# A nanobody against 6-phosphogluconolactonase

The starting design is a nanobody (VHH) modelled against one helix and the neighbouring loops of 6-phosphogluconolactonase from Microbacteriaceae. All structures and outcomes here come from a prediction model and may not match real binding. Each chain is numbered sequentially, without an antibody numbering scheme.

Target sequence: MHFWFGDERWLPQGDPERNDTTVRAALLDHIELPAENVHAMGASDAGLSLDEAVAAYTAELAAHANGETGLPRFDITFLGVGPDGHVASLFPDSEGIRTMDAAVIPVRNSPKPPAERISLTLPVLNSSLRIWMVLAGPDKAFALGLALAGADRTEVPVAGIKGRKRTVFFIDREAAADVPENLRLSSY

Starting design: EVQLVESGGGLVQPGGSLRLSCAASGRTSGIVLLGWFRQAPGKGRELVASIFARSGKIYYPDSVEGRFTISRDNAKRMVYLQMNSLRAEDTAVYYCAAILRNPYGIQNIYWGQGTQVTVSS

Predicted starting complex, target first:
């Protein structure tokens, strides 16, 4: 089993705001997974620039490609959703959400701290067989409602998410508050 | 667009050495990473060496560390892979690769055509 990250905050190794810090503590340190099968994105203190860290992750993806797609086979991808509808670090009206011709991008003007991040692009996320979206709390309800109603992906990035086989939303009661009832029953 | 042309592949006995060369031409400004990949028949692609253009940091996977050495000559626009103590498992097509940042900041990977390395007695 190989574990990949969809995005990462450009922060020093071990910083509590890094995604890999949280995922290691909650999951990866508790399972038998070879260290070489955990594909973390670069840290800001590892001696690479942001552009170099993006290139490193691009090369790592290419080194696990199945030959035809230029990408690893992603069986399942887990995504959170921001209150503005962003996924990974692909924000509304950003250069990132519009990027279709690269696998990995630097993000330098994130509207949420920290400003600098590394993100997979929408085509890479959508190359996954299955995508499981996890949404909790009432601040997700509006963006989720707009996405299910067919909003444009450049304005509501989660609207552009579609797994090759299946897309599943795991939502709590508060996150579902603005979703029309017929959409809750029909989209899964 | 960059063009990459590999050379130096061939047939070699186990324990032997080969030196691969990669000539880069065309637009070479904006290179962020230069590397060598290999792919054996029926296997996935593997990164075997890389060098970052700005930092100069070098990476090797465990499977080749101590046996393979990447180097470059920026004046000649050349990247080399010195392969020593070759084994049958090193038999593969070897590809030179470059990751370039275009003027808009988008990074793409570019591949050479590949050169065959066969390690056989």
């Amino acid at each position: 089993m190989h574990f990949w990250f969809g995005d990462e905050r450009w922060l020093p190794q071990g910083d509590p705001e890094r995604n890999d810090t949280t995922v290691r503590a909650a999951l990866l340190d508790h399972i038998e997974l070879p260290a070489e099968n955990v594909h973390a994105m670069g840290a800001s203190d590892a001696g690479l620039s942001l552009d170099e860290a993006v290139a490193a992750y691009t090369a790592e993806l290419a080194a696990h490609a199945n030959g035809e797609t230029g990408l690893p086979r992603f069986d399942i991808t887990f995504l959170g959703v921001g209150p503005d509808g962003h996924v990974a670090s692909l924000f509304p009206d950003s250069e990132g959400i519009r990027t279709m011709d690269a696998a990995v991008i630097p993000v330098r003007n994130s509207p949420k701290p920290p400003a600098e991040r590394i993100s997979l692009t929408l085509p890479v996320l959508n190359s996954s067989l299955r995508i499981w979206m996890v949404l909790a709390g009432p601040d997700k309800a509006f963006a989720l409602g707009l996405a299910l109603a067919g909003a444009d992906r450049t304005e509501v990035p989660v609207a552009g998410i579609k797994g090759r086989k299946r897309t599943v939303f795991f939502i709590d009661r508060e996150a579902a508050a603005d979703v029309p009832e017929n959409l809750r029953l029909s989209s899964y | 667009e960059v063009q990459l042309v590999e050379s130096g592949g061939g047939l070699v006995q186990p324990g032997g050495s080969l030196r691969l060369s990669c000539a880069a031409s065309g637009r070479t400004s904006g290179i962020v990473l230069l590397g060598w990949f290999r792919q054996a028949p029926g296997k996935g692609r593997e990164l075997v060496a890389s060098i970052f253009a700005r930092s100069g940091k070098i990476y090797y996977p465990d499977s080749v560390e101590g046996r393979f050495t990447i180097s470059r000559d920026n004046a000649k626009r050349m990247v080399y892979l010195q392969m020593n103590s070759l084994r049958a498992e090193d038999t593969a097509v070897y590809y030179c690769a470059a990751i370039l940042r275009n003027p808009y900041g988008i990074q793409n990977i570019y591949w050479g055509q590949g050169t065959q390395v066969t390690v056989s007695s």

The target helix presents acidic Asp51 and Glu52, followed by a face rich in alanine. The binder's CDR1 and CDR2 gather around Glu52 and Ala55, while its framework residues Phe37 and Trp111 cover Ala62 farther along. CDR3 crosses the helix and reaches the target's loop residue Asp101.

## CDR2 and the acidic patches

Swapping in F52I gives a much weaker predicted binder. The binder's Phe52 rests against target Leu48, Glu52 and Ala56, and with isoleucine the model finds no reliable placement. Both side chains are hydrophobic, so the flat ring's shape probably matters. Phe52 stays.

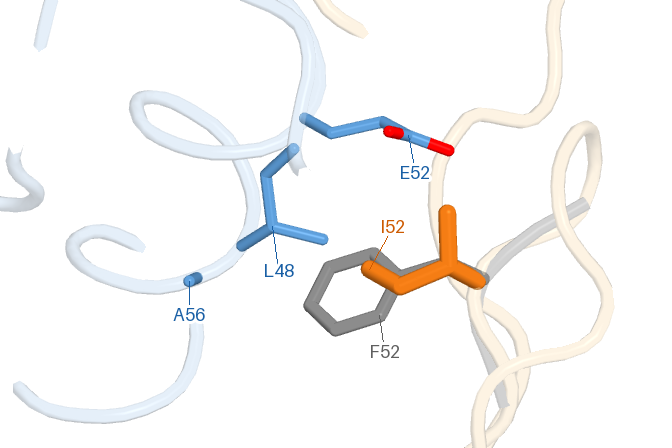
F52I, overlaid on the earlier pose beside target Leu48, Glu52 and Ala56, with the old side chain gray, the new one orange and target residues blue. These views use one predicted model apiece and draw its polar contacts as dashes; the text follows the consensus of the predictions, so the two can differ.

After R54T, Y104D and N108K together, predicted binding moves sharply upward. Binder Thr54 keeps the backbone hydrogen bond to target Glu52 and adds side-chain packing. Binder Lys108 replaces a hydrogen bond to the backbone of target Asp101 with a salt bridge and packing, while position 104 only grazes target Glu95 before and after. The new charge pair is a plausible contributor, but no mutation is isolated. All three carry forward in the best design so far.

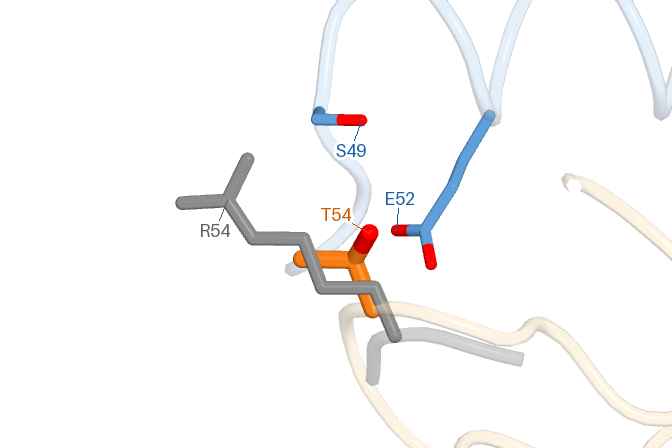
R54T with target Ser49 and Glu52.

Combining V32E, F52R and K108H makes the predicted hold far looser, and no dependable pose emerges. Binder Val32 had touched target Asp51, Glu52 and Ala55, so a glutamate there may be repelled. The variant also gives up the binder's Phe52 ring and trades its Lys108 for a mostly neutral histidine. Any of these could be responsible, and none is kept.

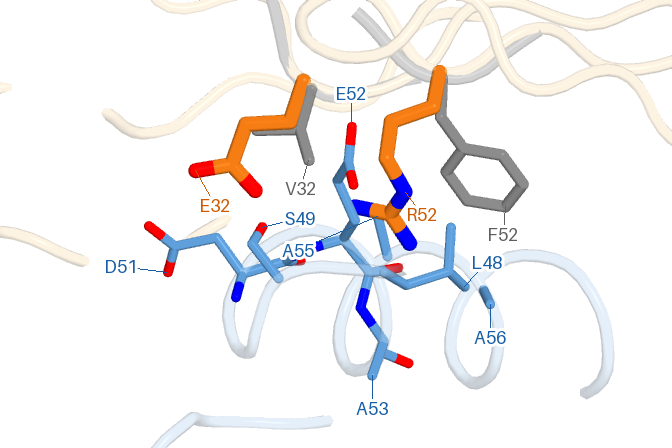
F52R and V32E, overlaid on the earlier pose near target Leu48, Asp51, Glu52, Ala55 and Ala56.

With R101F, the binder is predicted to hold the target about as firmly as the best design so far. Its Arg101 forms a salt bridge with target Asp51, whereas phenylalanine simply lies against that residue. The charge appears dispensable, or packing compensates for it. Arg101 is retained.

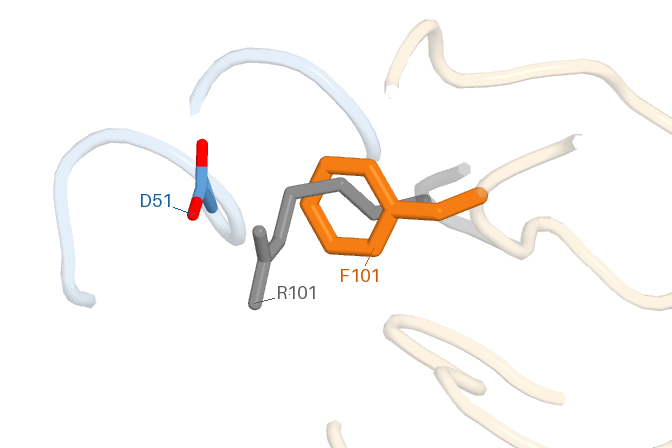
R101F beside target Asp51.

## CDR2 along the start of the helix

When F52L, S55A and I106L enter the binder, predicted affinity falls steeply. Binder Leu52 still meets target Leu48 and Glu52 but no longer reaches Ala56. Binder Ala55 lacks serine's hydroxyl and keeps only the backbone hydrogen bond to Glu52. Position 106 contacts target Thr99 either way, which makes the CDR2 mutations the likelier causes. The variant is dropped.

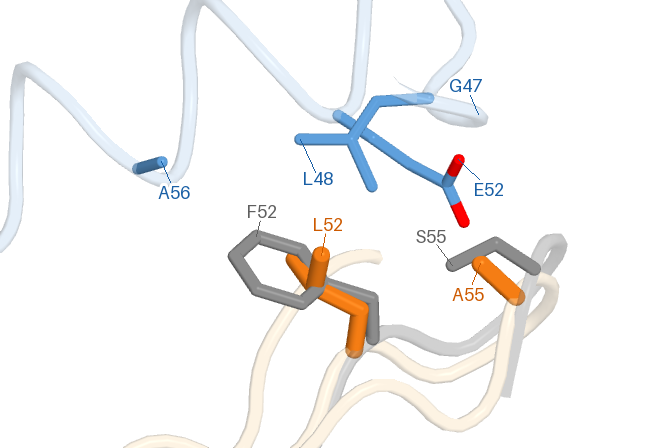
F52L and S55A with target Gly47, Leu48, Glu52 and Ala56.

Introducing F52Y, T54Y and S55Q yields a weaker predicted binder, and this variant is also set aside. The tyrosines preserve the earlier contacts at binder positions 52 and 54, but binder Gln55 has no lasting contact with the target. Glutamine may be too long to hydrogen-bond to target Glu52 as serine does. Binder Lys57 also leaves target Gly47 for the backbone of Ala46.

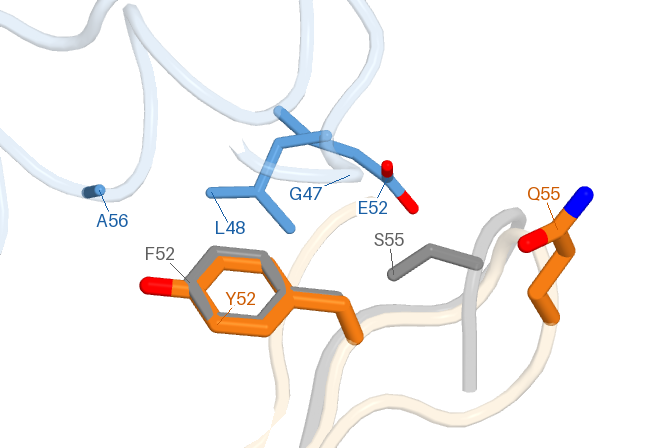
F52Y and S55Q with target Gly47, Leu48, Glu52 and Ala56.

Modelled binding after F52Y, T54I and K57R moves neither up nor down. Binder Tyr52 covers the same residues as phenylalanine, Ile54 keeps threonine's contacts, and Arg57 adds a hydrogen bond to the backbone of target Gly47. Tyrosine thus seems acceptable, which points to S55Q or T54Y as the previous variant's problem. The best design so far is unchanged.

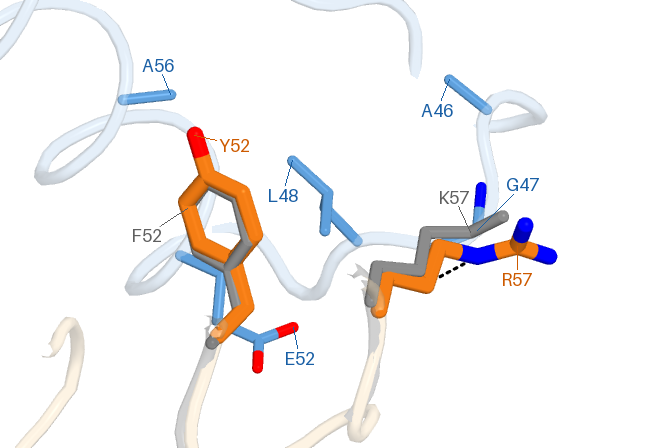
F52Y and K57R with target Ala46, Gly47, Leu48, Glu52 and Ala56.

## CDR3 over the middle of the helix

The mutation I99T loosens the predicted hold greatly and is discarded. Binder Ile99 sits on target Ala55 and Thr58. With threonine the pose shifts, and the residue merely brushes target Phe142, away from the original site. A smaller, more polar side chain probably covers the helix's methyl groups poorly.

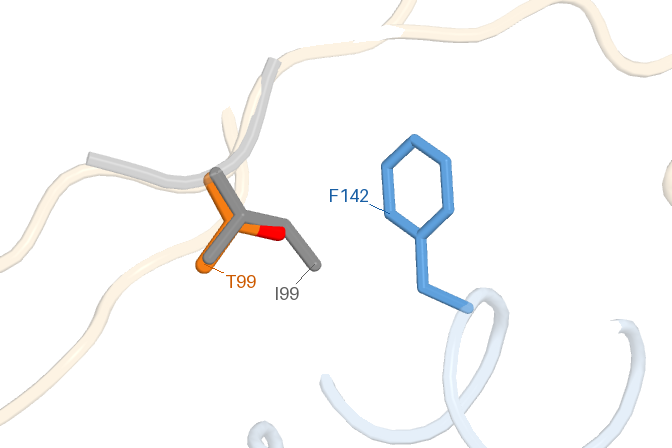
I99T near target Phe142, with the earlier binder overlaid on the variant's pose.

With V32T, I99F and I106T, the binder is expected to hold the target far less firmly. It adopts a different pose, in which its Phe99 lies against target Phe142. Its Thr32 and Thr106 lose the contacts that valine made with the helix and isoleucine with target Thr99. Extra bulk at position 99 or added polarity at the other two could explain this. None carries forward.

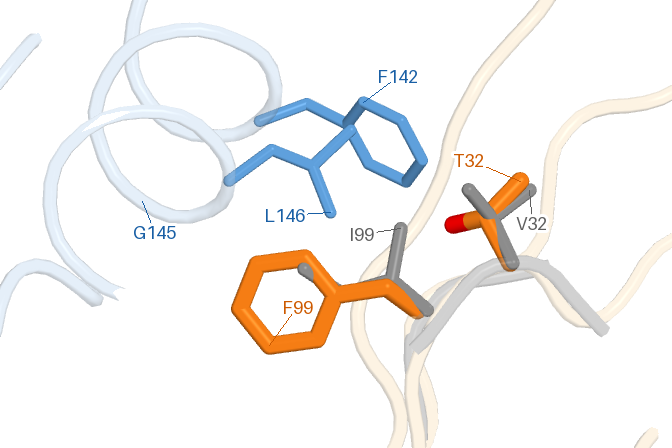
I99F and V32T near target Phe142, Gly145 and Leu146, with the earlier binder overlaid on the variant's pose.

## CDR1, CDR2 and the rim of the site

When A53D is introduced, predicted affinity rises. Binder position 53 makes only glancing contact with target Glu52, whether alanine or aspartate. The contacts do not explain the gain, particularly with like charges so near. This variant becomes the best design so far.

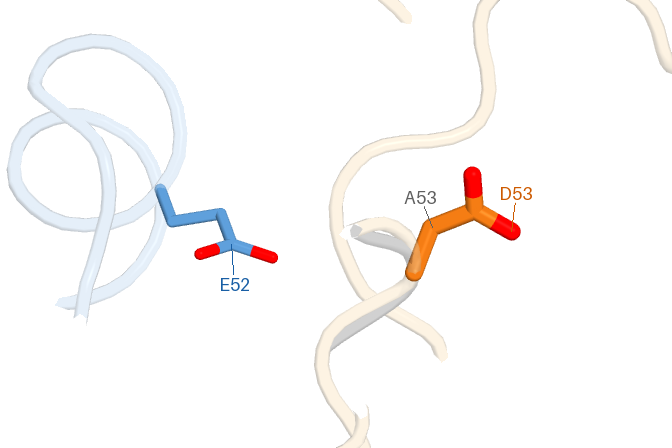
A53D beside target Glu52.

Swapping in T54S leaves predicted binding about level. Both binder residues make the backbone hydrogen bond to target Glu52, so threonine's methyl group seems to add little. Thr54 stays.

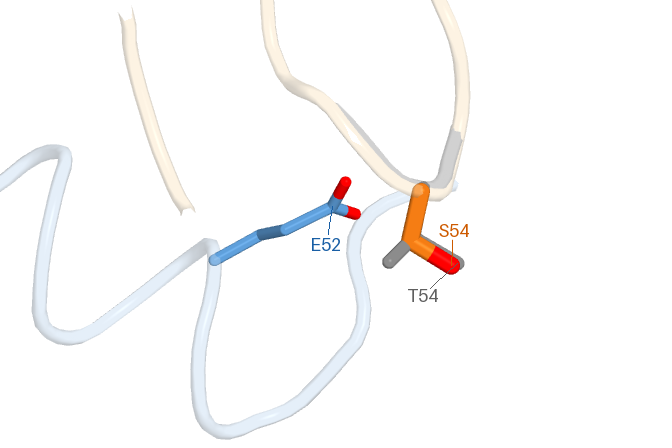
T54S beside target Glu52.

After L33D, F52H and D53S, computed binding moves far downward, with no trustworthy pose. Aspartate puts a charge where binder Leu33 covered target Ala55, histidine offers a smaller and more polar ring than binder Phe52, and serine removes the newly adopted Asp53. Their effects cannot be separated, and all are rejected.

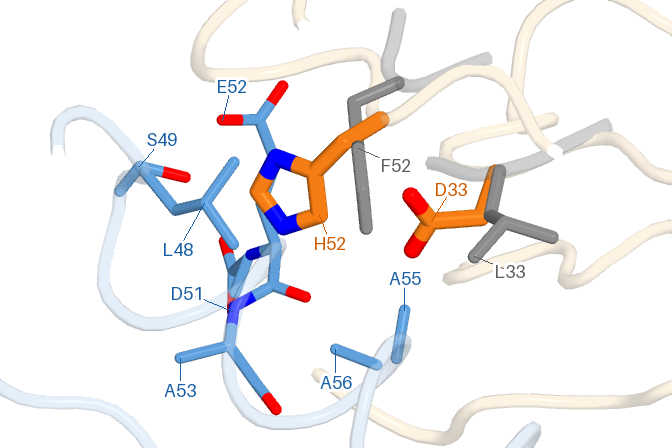
F52H and L33D, overlaid on the earlier pose near target Leu48, Asp51, Glu52, Ala55 and Ala56.

Together, S55G, R101Q and K108R loosen the predicted hold. Binder Gln101 hydrogen-bonds to target Asp51 in place of the salt bridge, and binder Arg108 keeps the salt bridge to target Asp101 without lysine's packing. Binder Gly55 loses steady contact with the target, and nearby Thr54 loses its backbone hydrogen bond to Glu52. Glycine may leave CDR2 too flexible, though it is not tested alone. The variant is not kept.

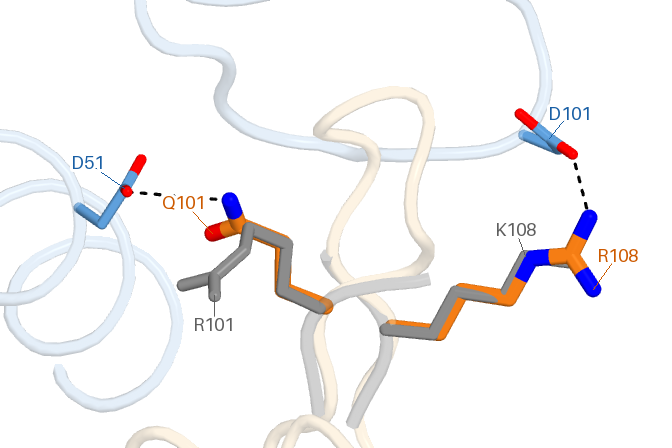
R101Q and K108R with target Asp51 and Asp101.

With K57I, the binder's modelled grip is about as firm as before. Isoleucine lies against target Gly47 and Leu48 just as lysine does, suggesting that this binder position contributes through its hydrocarbon portion more than its charge. Lys57 remains.

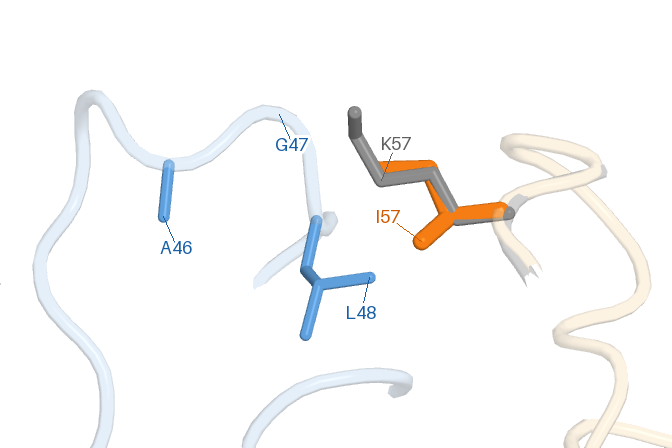
K57I with target Ala46, Gly47 and Leu48.

When L33I goes in, predicted affinity drops sharply and the model cannot place the binder with confidence. Binder Leu33 rests on target Ala55. Isoleucine is the same size but branches closer to the backbone, which may spoil that fit or disturb CDR1. Leu33 is kept.

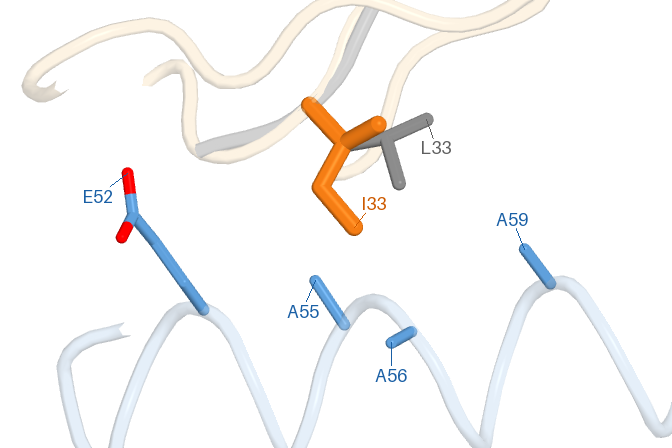
L33I, overlaid on the earlier pose near target Glu52, Ala55, Ala56 and Ala59.

## The whole interface

The best design overall carries A53D, R54T, Y104D and N108K. It is predicted to bind far better than the starting design, with a confidently modelled interface.

Final design: EVQLVESGGGLVQPGGSLRLSCAASGRTSGIVLLGWFRQAPGKGRELVASIFDTSGKIYYPDSVEGRFTISRDNAKRMVYLQMNSLRAEDTAVYYCAAILRNPDGIQKIYWGQGTQVTVSS

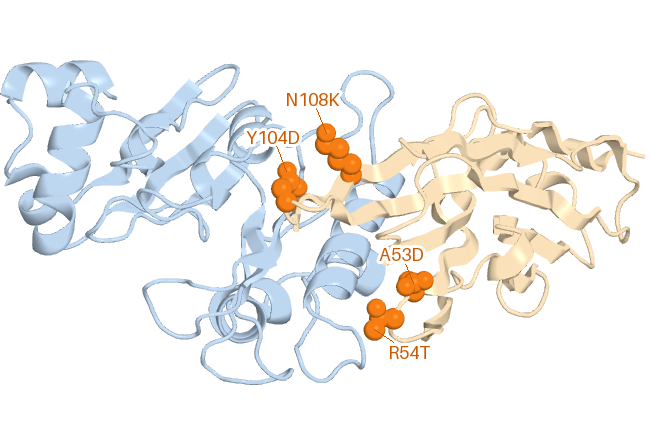
The final complex, with the target pale blue, the binder pale orange and side chains that differ from the start as orange spheres.

The predictions favor closely fitted hydrophobic side chains over the target's alanine-rich helix. The clearest cases are binder Leu33 on Ala55, binder Ile99 on Ala55 and Thr58, and phenylalanine or probably tyrosine at binder position 52 across Leu48, Glu52 and Ala56. Binder Phe37, Gln107 and Trp111 also contact the helix but are never varied.

At the acidic patches, the predictions favor binder Ser55 against target Glu52 and binder Lys108 against target Asp101, although both are tested only alongside other mutations. Binder Asp53 helps for reasons the contacts do not reveal. Binder positions 54, 57 and 101 are more permissive, accepting serine, isoleucine and phenylalanine respectively.

The mutations to avoid most clearly are F52I, L33I and I99T. Charged or polar residues at binder positions 32 and 33, and any replacement of Ser55, also appear only in variants predicted to bind more weakly.